The target is a HigA family addiction module antitoxin from Pseudomonas.

Target sequence: MSRIGMRPIHPGEILSEEFLKPLGMTTEALARSLNETEAEIGDVVSQQAGVSAGLAKKLSIQLNTTPEFWLNLQSSFDLRTAQIERG

Starting nanobody, numbered sequentially along its chain: QVQLVESGGGLVQAGGSLRLSCAASGITSSDLFMAWYRQDPGKQRALVARINYGGIAKYDDSVKGRFTISRDNAKNTVHLQMNSLKPEDTAVYYCNAFDPVVNENYWGQGTQVTVSS

Folding the sequences together gives this model.
Amino acid sequence: MSRIGMRPIHPGEILSEEFLKPLGMTTEALARSLNETEAEIGDVVSQQAGVSAGLAKKLSIQLNTTPEFWLNLQSSFDLRTAQIERG
Amino acid sequence: QVQLVESGGGLVQAGGSLRLSCAASGITSSDLFMAWYRQDPGKQRALVARINYGGIAKYDDSVKGRFTISRDNAKNTVHLQMNSLKPEDTAVYYCNAFDPVVNENYWGQGTQVTVSS
């Protein structure tokens, strides 16, 4: 199936829509389990901050993914966003 | 090209079971979210069950406790175990794969499930 004009997906959208909502988990609960502040997790979920390597590792442990999953999401978002802004 | 191949559909009596399978090939990323949708005549496809890369499953309320989605990440396959089938489960079932890294959805051709009373 082809797509035209596919927008890049921010890792925060995936975290919110594919993990937190199905689990019924709040940003506050996730932040506590990761030993992060709610504001930091909230910024990622609201797409105002990206996923760092440190956060990717913590997320991978808590959510049963690889760290690369989150890093690839972030890298793809950054690259495609830059391409759209230049193009 | 990503291709999805469904199997396991057919005719079964109410109360019976079916196991749907879907194999994905042509993958550029191993990080797929997999799902089963159904389509009734004249309606849009509706989610039946979804399983993300992390193994978190979500079910439509009408199938909870009767259907189980599972996946084998090494083979990029997903299964839907359908137990205690009812005539209202009759539909065309579609396998879906979602690649969040490139924001792409892929669909199979569908497999018919028919539950007779």

Every structure and every effect on binding described here is predicted by computation rather than measured.

## Variant 1

Problem: What does Phe33Tyr/Asn52Thr, in the binder's CDR1 and CDR2 loops, do to the starting design?

Solution: Computed binding goes down sharply. Originally, binder Phe33 rests against target Ile14, Glu18 and Phe69, while binder Asn52 touches target Phe19 and hydrogen bonds to the Glu18 backbone. The variant cannot be placed reliably on the target. An added hydroxyl may be hard to bury at position 33, but either substitution could be responsible, and both are dropped.

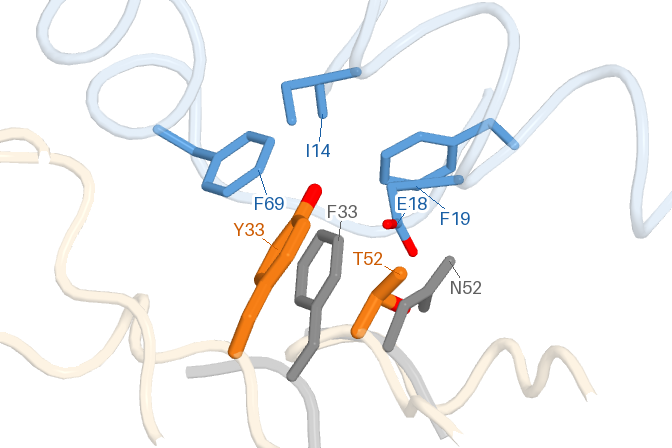
Phe33Tyr/Asn52Thr, with old side chains in gray, new ones in orange and target Ile14, Glu18, Phe19 and Phe69 in blue. Here and below, any dashes link polar atoms that lie close in one sampled model; the text goes by what most predictions agree on, which may be fewer bonds.

## Variant 2

Problem: How does the binder respond to Gly54Pro/Asn105Lys, in CDR2 and CDR3?

Solution: It is about level by the score, so the starting design stays. Binder Gly54 only grazes target Leu63, Asn64 and Thr65, whereas proline settles against Asn64. Binder position 105 gives up a faint contact with target Met1. Binder Tyr53 and Trp107 also leave target Thr65 and Met1, respectively, with little net effect.

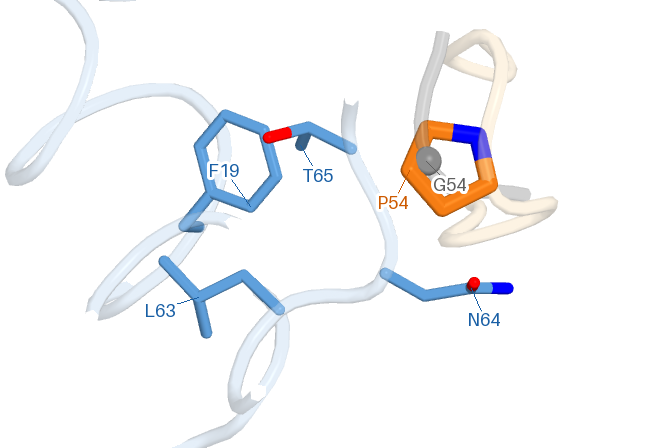
Gly54Pro beside target Phe19, Leu63, Asn64 and Thr65.

## Variant 3

Problem: What follows from Asn103Leu in the binder's CDR3?

Solution: The variant is predicted to bind more weakly and is set aside. Binder Asn103 lies against target Met6 and Ile9 and hydrogen bonds to the Arg7 backbone. Leucine is similar in size but cannot make that side-chain bond. This is a plausible cause, though the new complex is too uncertain to confirm it.

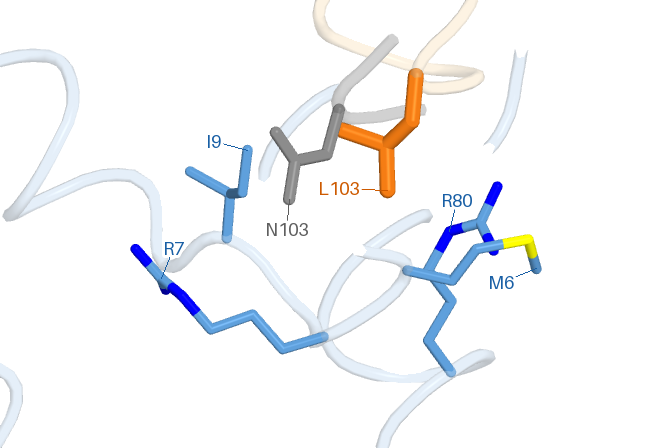
Asn103Leu with target Met6, Arg7, Ile9 and Arg80.

## Variant 4

Problem: What happens when Asn52Gly removes a side chain from the binder's CDR2?

Solution: Computed binding hardly moves, and asparagine stays. Glycine keeps neither the hydrogen bond to target Glu18 nor the contact with target Phe19. These interactions apparently add little overall, so a hydrogen bond in a model need not be an important one.

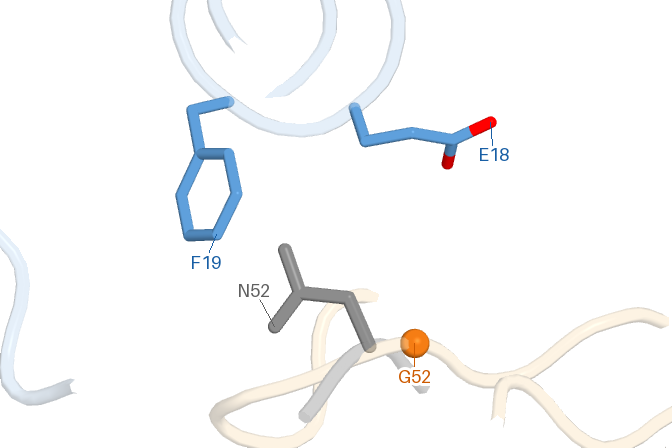
Asn52Gly near target Glu18 and Phe19.

## Variant 5

Problem: How does Gly54Arg, in the same binder loop, fare?

Solution: It is expected to hurt greatly and is discarded. Glycine sits at the edge of contact with target Leu63, Asn64 and Thr65, and with arginine no dependable complex emerges. Since proline is tolerated here in variant 2, the trouble may be arginine's length and charge more than the loss of glycine's flexibility.

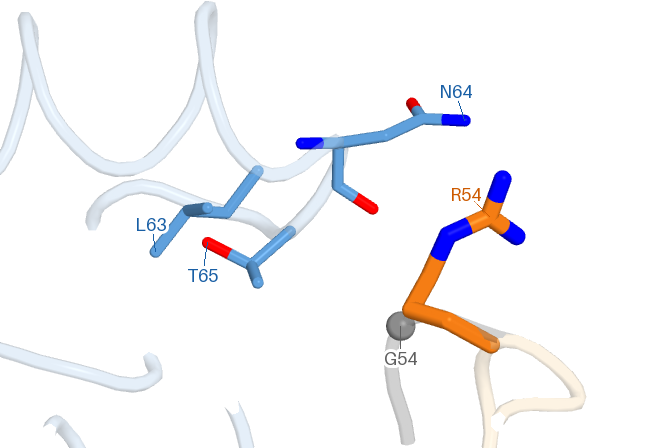
Gly54Arg beside target Leu63, Asn64 and Thr65.

## Variant 6

Problem: What comes of enlarging two neighbors in the binder's CDR3 with Val101Ile/Val102Tyr?

Solution: This variant is predicted to bind more tightly and becomes the best design so far. Binder Ile101 keeps valine's contacts with target Asn72 and Leu73 and its backbone hydrogen bond to target Ser76. It also takes over the backbone bond to target Arg80 from position 102, where tyrosine now lies against target Arg3. Binder Trp107 loses target Met1. The larger side chains may cover the surface better, but their contributions cannot be separated.

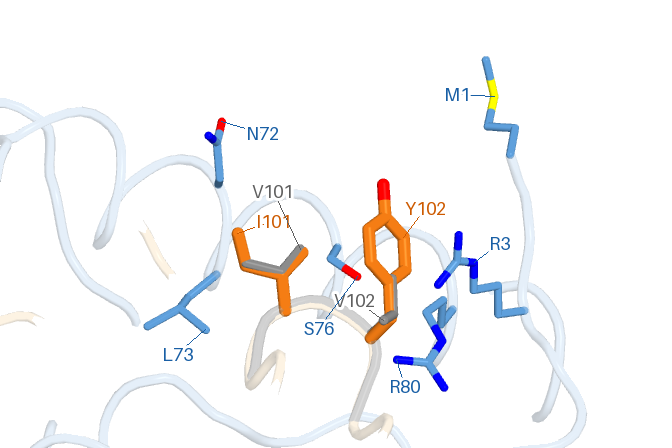
Val101Ile/Val102Tyr among target Arg3, Asn72, Leu73, Ser76 and Arg80.

## Variant 7

Problem: With Ile101 and Tyr102 carried forward in the binder, what does Asn52Pro do?

Solution: It is far inferior by the score and is not kept. Binder Asn52 contacts target Glu18 and Phe19, while the proline variant has no trustworthy placement. Glycine sheds those contacts harmlessly, so proline's constraint on the backbone, in this particular sequence, is the likelier cause.

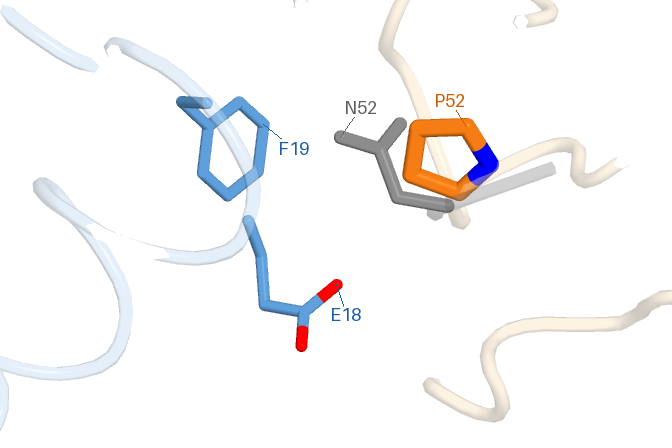
Asn52Pro next to target Glu18 and Phe19.

## Variant 8

Problem: What is the effect of Phe98Trp in the binder's CDR3?

Solution: Computed binding goes up substantially, making this the best design so far. Phenylalanine reaches only target Ile9, whereas tryptophan spans Ile9, Ile14 and Glu18. Its larger ring probably fills this partly hydrophobic patch more completely. Elsewhere, binder Lys58 gains a salt bridge to target Glu18 and a contact with target Pro22, while binder Pro100 loses target Leu73.

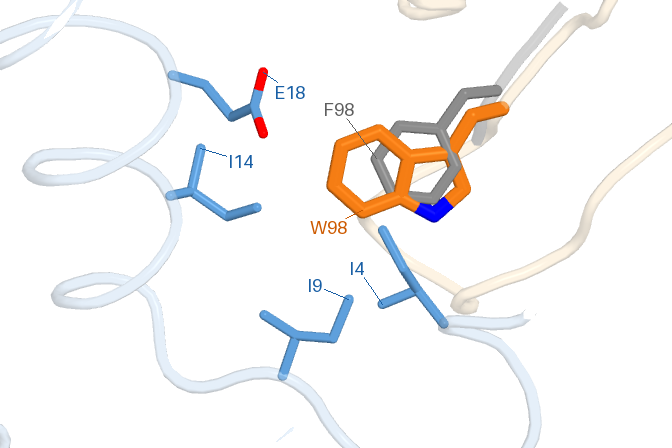
Phe98Trp with target Ile4, Ile9, Ile14 and Glu18.

## Variant 9

Problem: In the binder that now carries Trp98, how does Asp31Glu in CDR1 compare?

Solution: It is expected to make little difference, and aspartate remains. Both acidic side chains lean on target Phe69. Binder Phe33 picks up target Ile14, and binder Tyr102 forms a backbone hydrogen bond to target Arg80, but these additions bring no evident benefit.

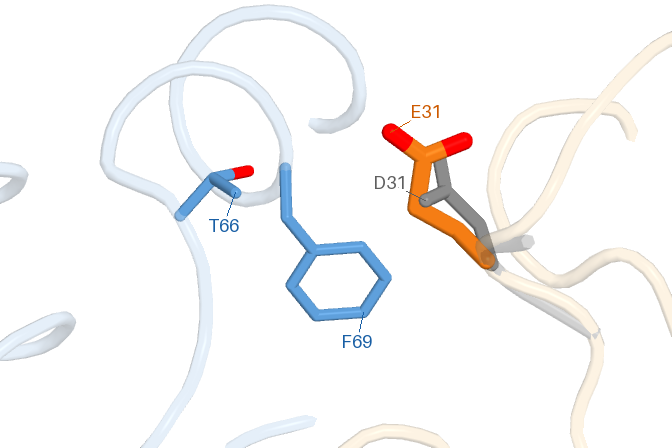
Asp31Glu near target Thr66 and Phe69.

## Variant 10

Problem: What does Asn103Arg do in the binder's CDR3?

Solution: Much weaker binding is predicted, so it is dropped. Asparagine bonds to the backbone of target Arg7 and touches target Ile9; arginine's contacts cannot be read with confidence. Taken with the leucine result, this suggests that the site needs a short polar side chain that fits against the target backbone.

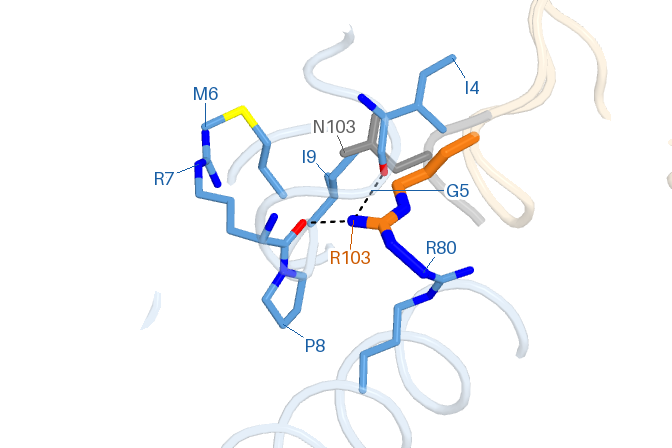
Asn103Arg alongside target Met6, Arg7, Pro8, Ile9 and Arg80.

## Variant 11

Problem: How does exchanging aromatic rings with Tyr102Trp affect the binder?

Solution: The two are roughly tied by the score, and tyrosine is retained. In the model of the best design so far, binder Tyr102 only brushes target Ser76. Tryptophan sits more fully against target Ser76 and Leu79, but covering more of this helix seems to add little.

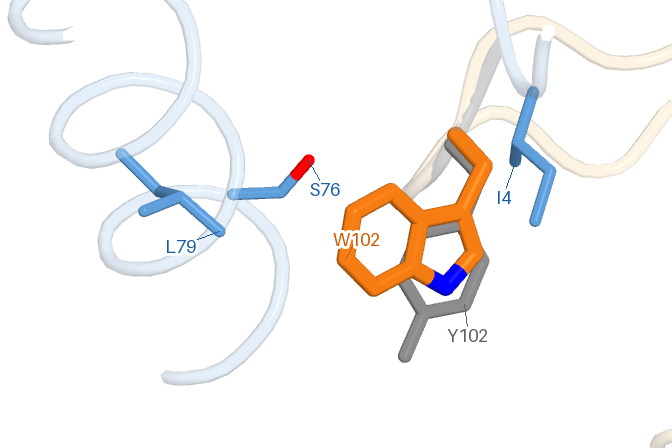
Tyr102Trp with target Ile4, Ser76 and Leu79.

## Variant 12

Problem: What happens when Trp98Arg puts a positive charge in the binder's CDR3?

Solution: Computed binding falls steeply, and tryptophan stays. Its ring covers target Ile9, Ile14 and Glu18, whereas arginine yields no convincing arrangement. Although arginine could in principle pair with the glutamate, the two isoleucines probably call for a broad hydrophobic face, consistent with tryptophan also outdoing phenylalanine.

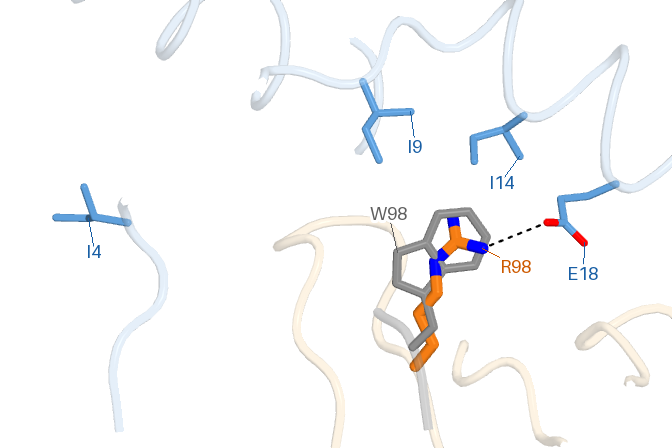
Trp98Arg among target Ile4, Ile9, Ile14 and Glu18.

## Variant 13

Problem: What does Asn52Pro do in the binder carrying Trp98, Ile101 and Tyr102?

Solution: Here it is expected to help, and it gives the best design so far. Proline loses the hydrogen bond to target Glu18 and only skims target Phe19. Binder Gly54 gains a backbone hydrogen bond to target Asn64 and binder Lys58 presses against target Glu18, while binder Tyr53 leaves target Thr65 and Phe69.

Only binder Trp98 distinguishes this sequence from variant 7. It may seat the binder so that a stiffer CDR2 becomes useful.

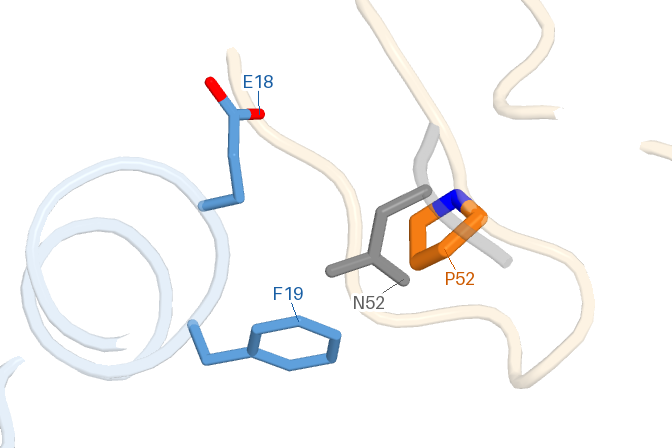
Asn52Pro beside target Glu18 and Phe19.

## Variant 14

Problem: With Pro52 in place, how does the binder respond to Ile56Met/Glu104Trp, in CDR2 and CDR3?

Solution: The pair is predicted to bind far more weakly and is rejected. Binder Ile56 touches target Phe19 and Leu23, but methionine keeps only Leu23. Binder Trp104 still lies against target Arg3 but lacks glutamate's salt bridge to it. Binder Tyr106 gains a hydrogen bond to that arginine, and binder Lys58 loses its packing against target Glu18. Poorer hydrophobic fit, the missing charge pair or both could explain the drop.

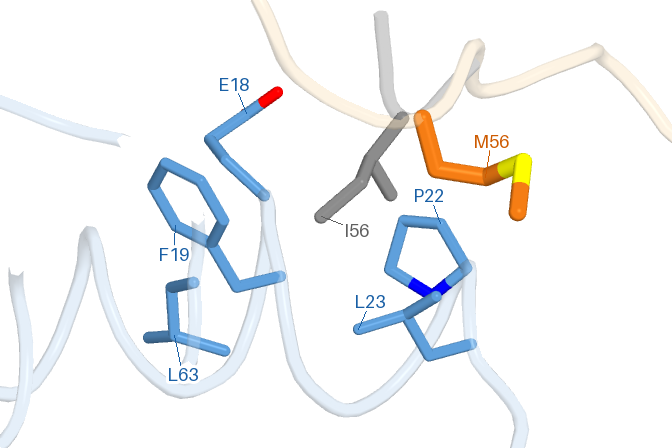
Ile56Met with target Glu18, Phe19, Pro22, Leu23 and Leu63.

## Variant 15

Problem: What results from Phe33Thr/Tyr102Leu, in the binder's CDR1 and CDR3?

Solution: By the score it is greatly inferior, and neither substitution is kept. Binder Phe33 nestles among target Glu18, Phe19 and Phe69, while threonine scarcely reaches Glu18. Binder position 102 trades its contact with target Arg3 for a backbone hydrogen bond to target Arg80. CDR2 also loses contacts with target Glu17, Phe19 and Asn64. Removing the ring at position 33 may leave a gap, though this variant does not isolate that effect.

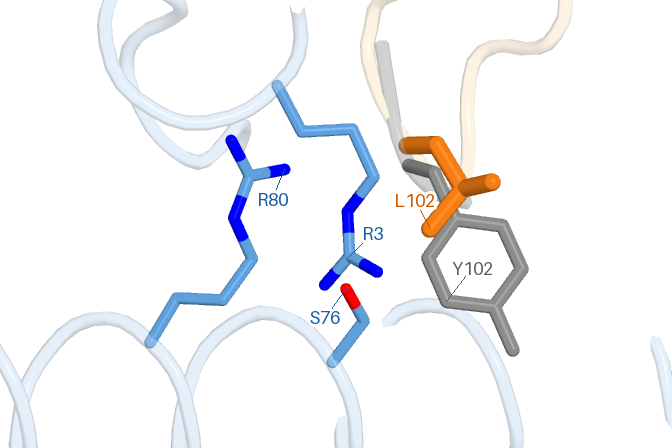
Tyr102Leu near target Arg3, Ser76 and Arg80.

## Variant 16

Problem: How does Tyr102Trp fare in the binder that includes Pro52?

Solution: Computed binding goes down, so tyrosine stays. Tryptophan leaves target Arg3 for target Ser76 and Arg80, making a backbone hydrogen bond to the latter. Binder Ile56 and Lys58 lose their packing against target Phe19 and Glu18, respectively. The substitution is neutral in variant 11, where tyrosine makes little contact, so there may be more to lose here.

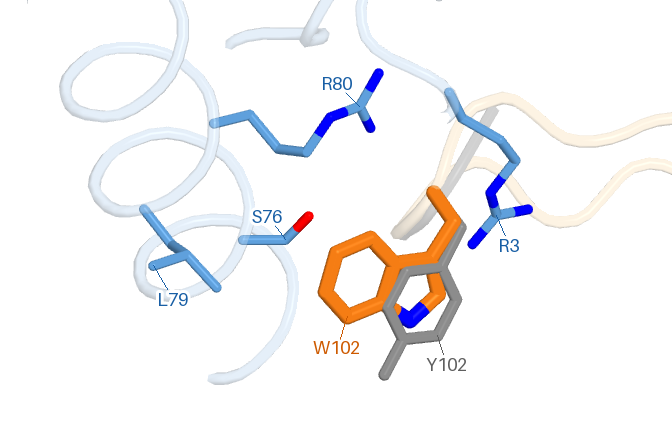
Tyr102Trp beside target Arg3, Ser76, Leu79 and Arg80.

## Variant 17

Problem: What does Asp31Glu do in the binder that includes Pro52?

Solution: It is expected to hurt considerably and is not adopted. Glutamate keeps the contact with target Phe69 and adds a hydrogen bond to target Thr66. Binder Tyr53 returns to target Thr65 and Phe69 and bonds to the Thr66 backbone. However, binder Gly54, Ile56 and Lys58 lose their respective links to target Asn64, Phe19 and Glu17. The longer side chain, harmless in variant 9, may disturb the CDR2 arrangement that accompanies proline.

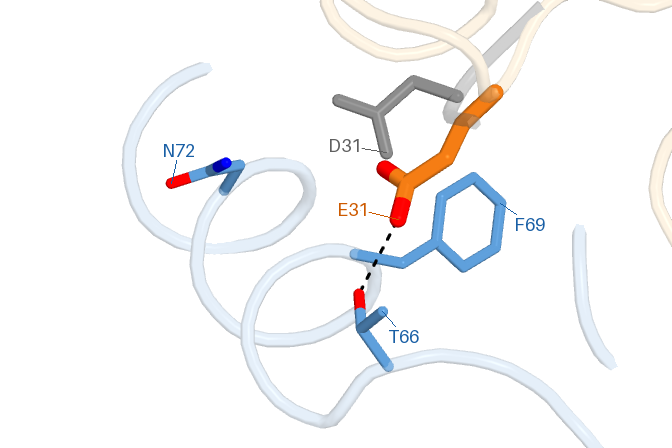
Asp31Glu with target Thr66, Phe69 and Asn72.

## What the predictions favor

The best design overall is variant 13, which carries Asn52Pro/Phe98Trp/Val101Ile/Val102Tyr and is predicted to bind far more tightly than the starting nanobody.

Final sequence: QVQLVESGGGLVQAGGSLRLSCAASGITSSDLFMAWYRQDPGKQRALVARIPYGGIAKYDDSVKGRFTISRDNAKNTVHLQMNSLKPEDTAVYYCNAWDPIYNENYWGQGTQVTVSS

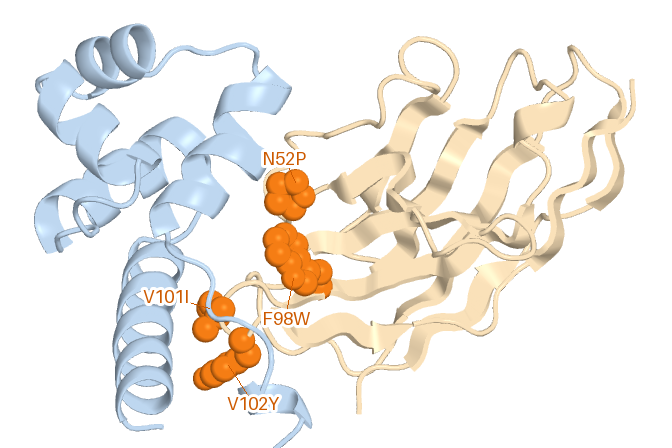
The final complex, with the target in pale blue, the binder in pale orange and side chains that differ from the start as orange spheres.

The predictions favor a hydrophobic center on the binder. Trp98, the clearest single gain, covers target Ile9 and Ile14, while binder Phe33, Ile56 and Pro100 together meet target Ile14, Phe19, Leu23 and Phe69. Binder Ile101 and Tyr102, favored as a pair, extend the interface to the target's Asn72 to Ser76 stretch and to its Arg3.

Around this center, the models favor matched polar groups: binder Arg50 and Lys58 opposite target Glu18, binder Glu104 opposite target Arg3, and the short amide of binder Asn103 against the target Arg7 backbone. Proline at binder position 52 is favored only with Trp98 present, and with that proline the binder does better keeping Asp31 and Tyr102.

The predictions argue against arginine at binder positions 54, 98 and 103, and leucine at 103. Replacing binder Phe33, Ile56 or Glu104 also looks risky, although that evidence comes only from paired substitutions.